Reading the interface of a minibinder against QueH

The starting design was an 89-residue helical minibinder, modelled with its second helix, its third helix and the loop between them resting against the bacterial epoxyqueuosine reductase QueH.

Target sequence: MRRILLHTCCGPCATYTNKWLSENNFAVTGFFYNPNVQPQDEYEKRLGTMKEYANQVELQVVYDPNDVTTEAKNCQQCYRIRLTKTALLAKQQGFDCFSTTLLISPYQKHDLLKEMGEKIGDEIGVEFYYNDFRVGFRESQKMARELGLYRQKYCGCQINDKNK

Starting binder: GRELLIEAIKLARKHPRIFEQDEANMMLHAARLFERPNDLEDLIRFLASVVRILISDYEKNPELAKGIPNPKEILEEVLALLKQAIAEQ

In silico complex, binder last:
Amino acid sequence: MRRILLHTCCGPCATYTNKWLSENNFAVTGFFYNPNVQPQDEYEKRLGTMKEYANQVELQVVYDPNDVTTEAKNCQQCYRIRLTKTALLAKQQGFDCFSTTLLISPYQKHDLLKEMGEKIGDEIGVEFYYNDFRVGFRESQKMARELGLYRQKYCGCQINDKNK
Amino acid sequence: GRELLIEAIKLARKHPRIFEQDEANMMLHAARLFERPNDLEDLIRFLASVVRILISDYEKNPELAKGIPNPKEILEEVLALLKQAIAEQ
Repeated sequence: MRRILLHTCCGPCATYTNKWLSENNFAVTGFFYNPNVQPQDEYEKRLGTMKEYANQVELQVVYDPNDVTTEAKNCQQCYRIRLTKTALLAKQQGFDCFSTTLLISPYQKHDLLKEMGEKIGDEIGVEFYYNDFRVGFRESQKMARELGLYRQKYCGCQINDKNK
Repeated sequence: GRELLIEAIKLARKHPRIFEQDEANMMLHAARLFERPNDLEDLIRFLASVVRILISDYEKNPELAKGIPNPKEILEEVLALLKQAIAEQ
């Protein structure tokens, strides 16, 4: 059984991903890290939801006390901040590999995520475990609804106002 | 295909009883933001799969579409745009 550190941005994104990894011979530890989520109320909803999910399924989760201090100006910076911190923690704490729940989203730059994760993993010396979790996106939303979890309404890493 | 994808998402957004508005807004943002052709193609295929599932769900259980005028016609129009967007990729 391989120990994986799974970066998590929200409870719903973690539902399918955690289930799939657990069923595929991984011992999963979540790492909740959302350094650029705005406003603070949204961050607190996501944190509370992640704690609720983790409690319901007995998932061990690490939380970063400095989570709310970083800004990202674009997707590449957002991914770099999240993946680098996850890889560093995974290396420091002796995990076999790391991954991210961002790989479930059809609204993220998936190929960029994969490429950056692999590069950061190589540079830090810990394996980035890639799997295309997008096939589980609809299932993750269904699982979140069945568990009564708050479902986020926007990415959070770029507050675009709207609209239009 | 970006322009046709954006057109399909905007059409979907006009029908909030069929498509969640927050999700439609996230799709539109992604469609404008994505730079690589593969990312755009993946998003087109994702929305097409959502539309096909909705068509199937409404056929199996017409009660899900109660109060929505011509829901299959709307979904087929969105799907036609997405098929055209894929053909341009």

All structures and binding effects described here were computed, and none was measured at the bench.

Binder residues M26, M27, A30, F34, L43 and F46 gathered around Y107, on a loop of the target. Further out, binder E20, E35, R36 and D42 formed salt bridges with target R151, K109, E115 and R134, respectively. Each mutant was made from, and compared with, the best design so far, which I call the incumbent.

D to L at position 39 gave a far poorer predicted binder and was dropped. This helix 3 aspartate sat near the like charge of target D111, so removing it might have seemed helpful. The mutant could not be placed reliably on the target, however, which left no contacts to explain the result.

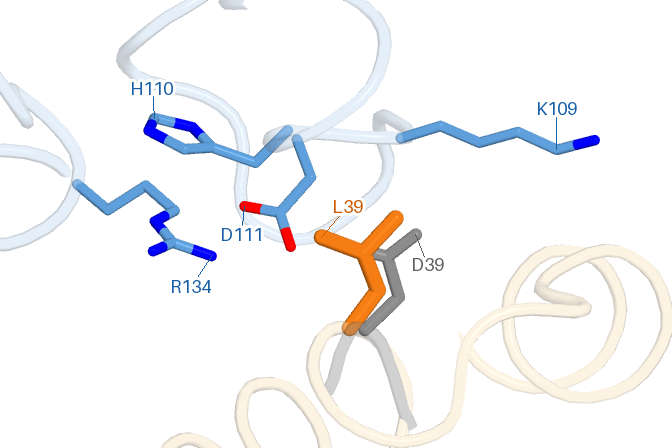
D to L at position 39, laid onto the earlier pose, with the old side chain gray, the new one orange, and target K109, H110, D111 and R134 blue. These views use one predicted model apiece and draw its polar contacts as dashes; only those that persist from model to model count as bonds in the text.

L to F at position 47 was predicted to strengthen binding, and this mutant became the incumbent. Neither side chain at this helix 3 position made a consistent contact with QueH. The larger ring may have improved packing within the binder, but the interface contacts offered no explanation.

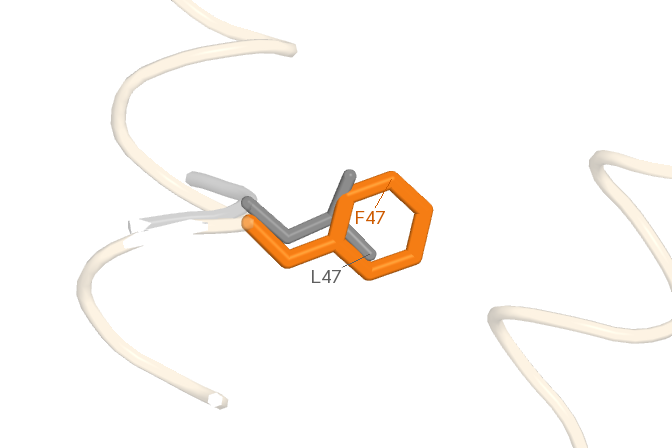
L to F at position 47, with no target residue near enough to draw.

R to Q at position 13 left predicted binding about the same and was not kept. The position lay on helix 1, where neither arginine nor glutamine engaged the target steadily, so the charge probably contributed little.

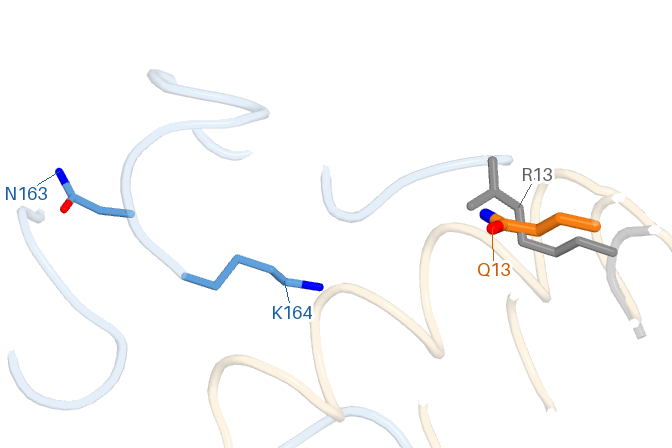
R to Q at position 13, with target N163 and K164.

N to K at position 38 made a poorer predicted binder, so asparagine stayed. From the start of helix 3, it had only grazed target D111. Lysine formed a salt bridge with D111 but also brought its positive charge close to target R134, and that repulsion may have outweighed the new pairing.

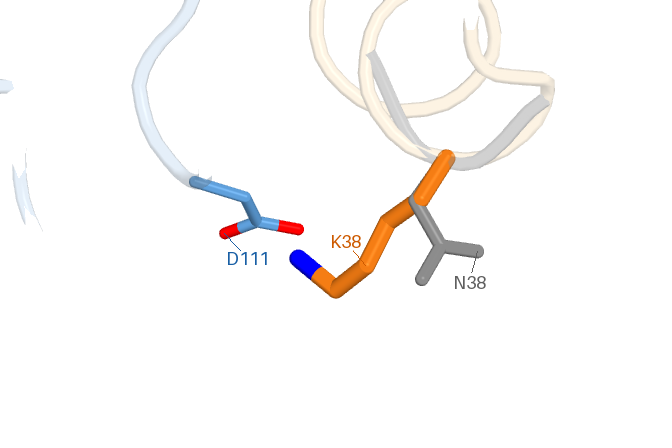
N to K at position 38, with target D111.

D to Y at position 42 produced a better predicted binder, which took over as incumbent. This helix 3 position gave up its salt bridge with target R134, but the tyrosine still lay against that residue, hydrogen bonded to its backbone and reached target P106. Nearby, binder R36 came to rest on target D111, and binder D39 gained hydrogen bonds to the backbone of target H110 and D111. Aromatic rings pack well against proline and arginine, which plausibly repaid the lost ion pair.

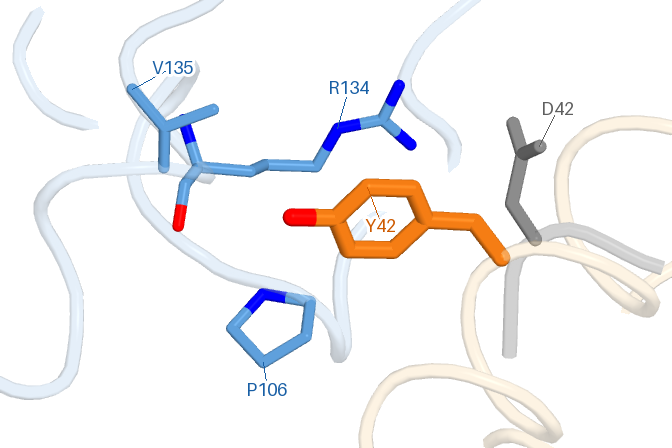
D to Y at position 42, with target P106, R134 and V135.

With D to S at position 22, predicted binding was essentially unchanged, and the incumbent stood. Both small side chains leaned from helix 2 onto target K153. The aspartate had formed no salt bridge with that lysine, which may be why its charge was dispensable.

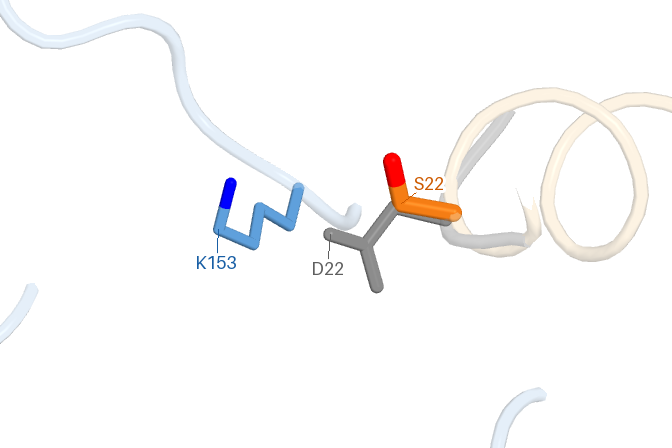
D to S at position 22, with target K153.

I to D at position 53 was predicted to strengthen binding and was carried forward. Isoleucine on helix 3 had offered target R138 only a nonpolar surface, whereas aspartate formed a salt bridge with it. Binder F46 and V50 also gained contact with R138, suggesting that holding the arginine's charged tip helped settle the rest of it against the helix.

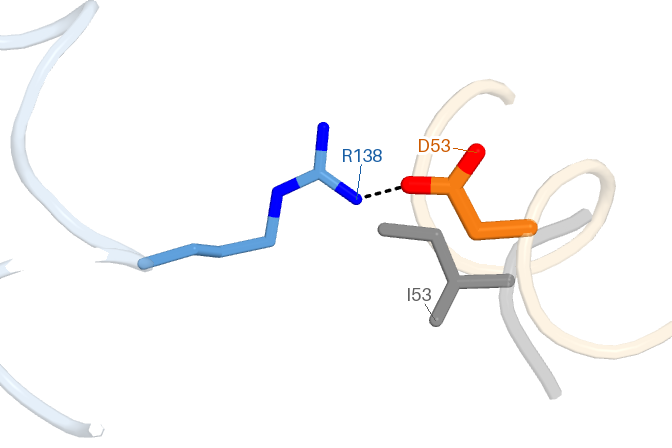
I to D at position 53, with target R138.

D to Y at position 22 was predicted to weaken binding greatly and was discarded. The binder adopted a different pose, with the tyrosine against target Q77 where the aspartate had met K153. Since serine had been tolerated, the bulk of the ring was a likelier cause than the missing charge.

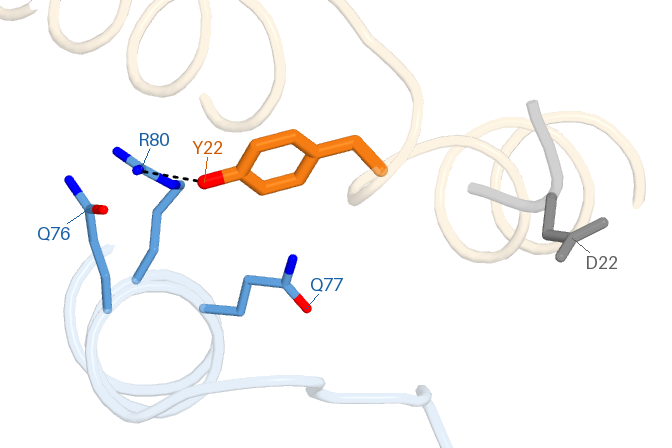
D to Y at position 22, with the old binder laid onto the new pose and target Q76, Q77 and R80 drawn.

M to V at position 27 yielded a poorer predicted binder, and methionine was retained. Its long, flexible side chain had reached from helix 2 to target Y107, which the short, branched valine scarcely met. Binder E23 and L43 also lost their packing against Y107, as did V50 against target R138, so the shortfall appeared to loosen the wider fit.

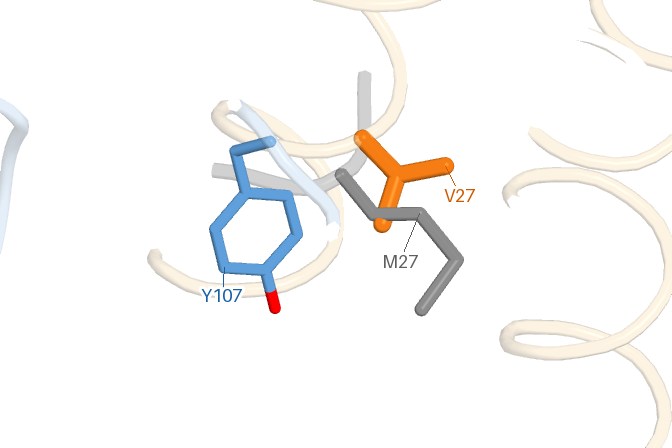
M to V at position 27, with target Y107.

S to Y at position 49 made no appreciable difference to predicted binding and was not adopted. Serine on helix 3 had only brushed target R138, while tyrosine lay properly against it. Binder F46, V50 and D53 already engaged that arginine, so another partner may have had little to add.

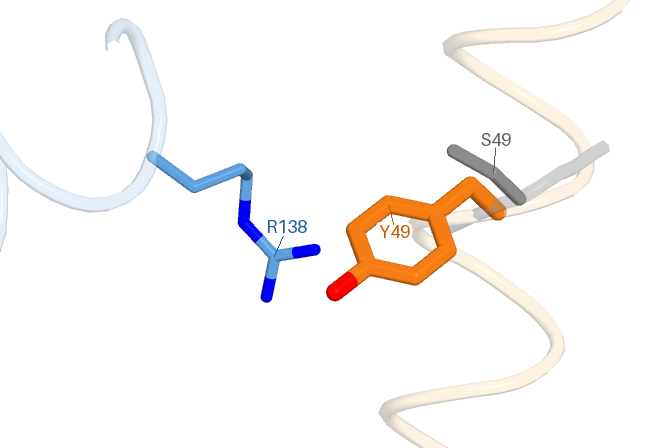
S to Y at position 49, with target R138.

R to F at position 36 was predicted to weaken binding, leaving the incumbent in place. The arginine, in the loop between helices 2 and 3, had rested on target D111 and paired with target E115. Phenylalanine touched D111 and target L112 but offered no polar interaction in exchange. A large nonpolar ring was probably a poor match for this acidic patch.

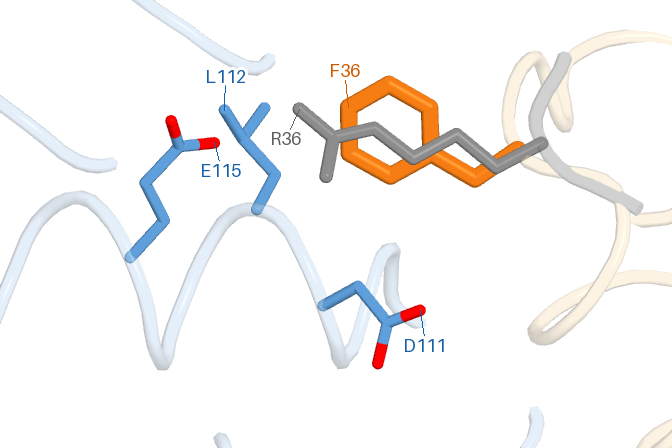
R to F at position 36, with target D111, L112 and E115.

F to S at position 34 resulted in a far poorer predicted binder and was rejected. From the same binder loop, the phenylalanine had spanned target Y107, Q108 and K109, and serine held on to none of them. Binder E23, H29 and L33 also lost their packing against target Y107, Q158 and K109, respectively. The ring seemed to be an anchor that helped seat helix 2 as well.

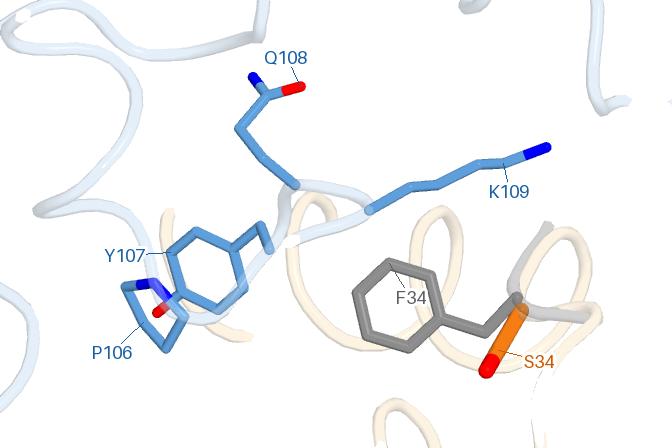
F to S at position 34, with target P106, Y107, Q108 and K109.

D to V at position 53 gave a poorer predicted binder, so aspartate remained. The salt bridge with target R138 vanished, and valine found no lasting contact. Binder V50 also came away from R138, and H29 from target Q158. With both isoleucine and valine ranking below aspartate, charge pairing looked like what mattered here.

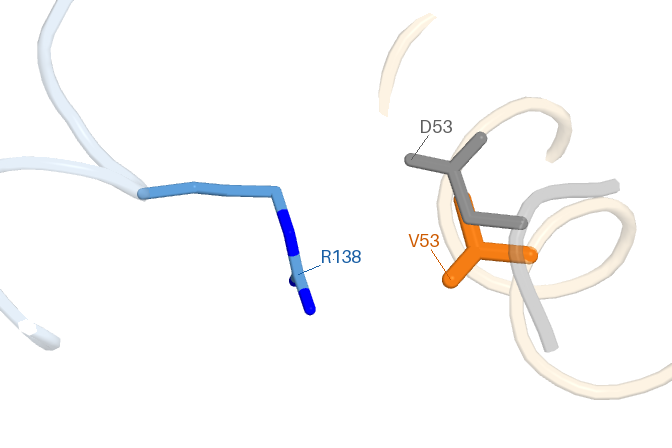
D to V at position 53, with target R138.

Y to N at position 42 was predicted to weaken binding sharply and was set aside. Asparagine still touched target R134 but no longer reached P106. Binder E23 lost its packing on target Y107, and V50 on R138, while a new backbone hydrogen bond linked binder S49 with R138. Aspartate and asparagine are similar in size and both did worse than tyrosine, which pointed to the ring's reach and surface.

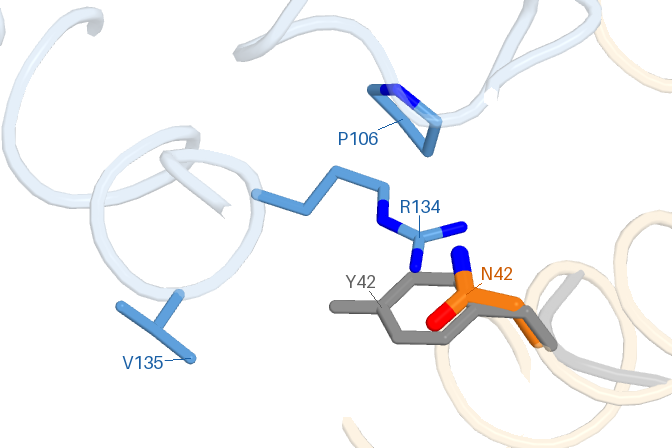
Y to N at position 42, with target P106, R134 and V135.

R to S at position 36 made a better predicted binder and the new incumbent. The salt bridge with target E115 was lost, but serine sat against target D111 and hydrogen bonded to it, and binder D39 gained contact with D111 too. Phenylalanine had lost the same bridge and fared worse, so the benefit likely came from a small polar group fitting closely against the target's aspartate.

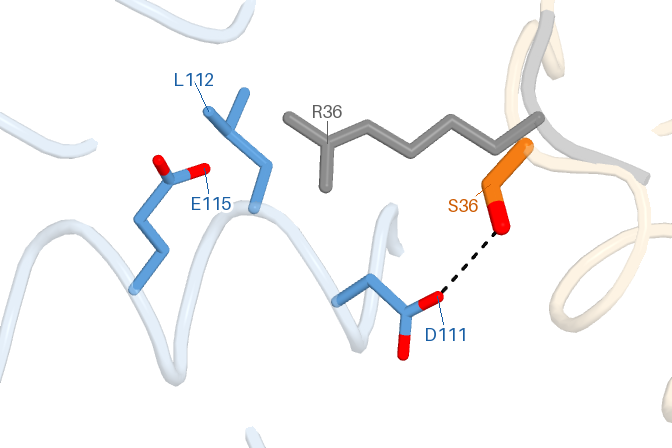
R to S at position 36, with target D111, L112 and E115.

E to Y at position 20 was predicted to weaken binding, and glutamate was kept. This loop residue had formed a salt bridge with target R151, whereas tyrosine had no stable partner. Binder H29 also lost touch with target Q158, and L43 with P106. The ion pair presumably helped hold down this edge of the interface.

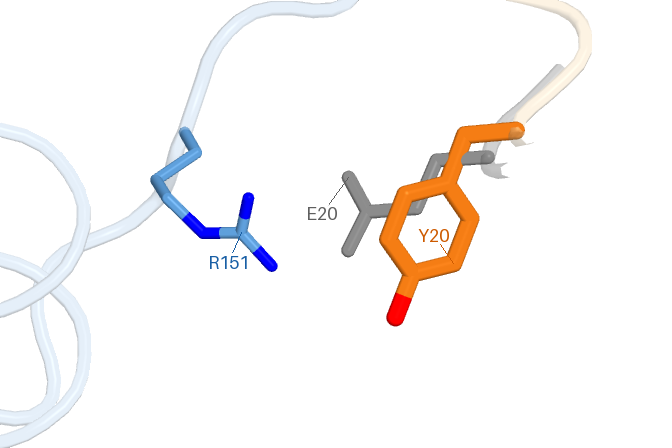
E to Y at position 20, with target R151.

The best design overall combined R to S at position 36, D to Y at position 42, L to F at position 47 and I to D at position 53. It was a far better predicted binder than the start, with a confidently modelled interface.

Final binder: GRELLIEAIKLARKHPRIFEQDEANMMLHAARLFESPNDLEYLIRFFASVVRDLISDYEKNPELAKGIPNPKEILEEVLALLKQAIAEQ

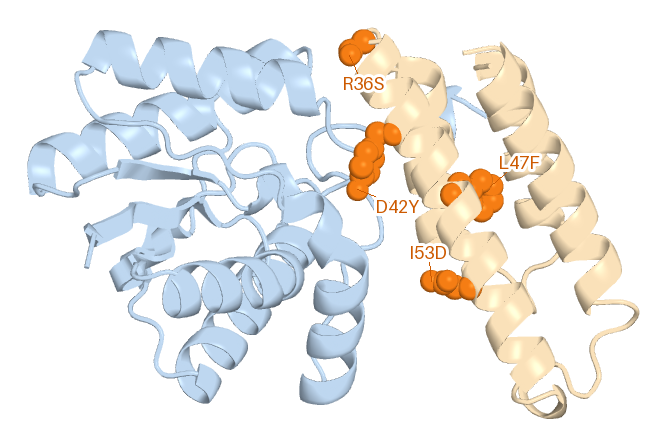
The final complex, with the target pale blue, the binder pale orange and the side chains that differ from the start as orange spheres.

Taken together, the predictions favored a binder that wrapped target P106 and Y107 in large hydrophobic side chains. That meant an aromatic ring at binder position 34, a long methionine at 27, and a tyrosine at 42 spanning target P106 and R134. Binder M26, A30, L43 and F46 completed this surface but were never varied. Phenylalanine was also preferred at binder position 47, without steady target contact.

Around that core, the predictions favored matched polar partners: acids at binder positions 20 and 53 for target R151 and R138, and a small hydrogen bond donor at 36 for target D111. They also favored keeping binder D39, which in the final model hydrogen bonded to the backbone of target H110 and D111 despite the nearby like charge. The things to avoid in the binder were shrinking positions 27, 34 or 42, a bulky ring at 20, 22 or 36, an aliphatic side chain at 39 or 53, and a lysine at 38 beside target R134.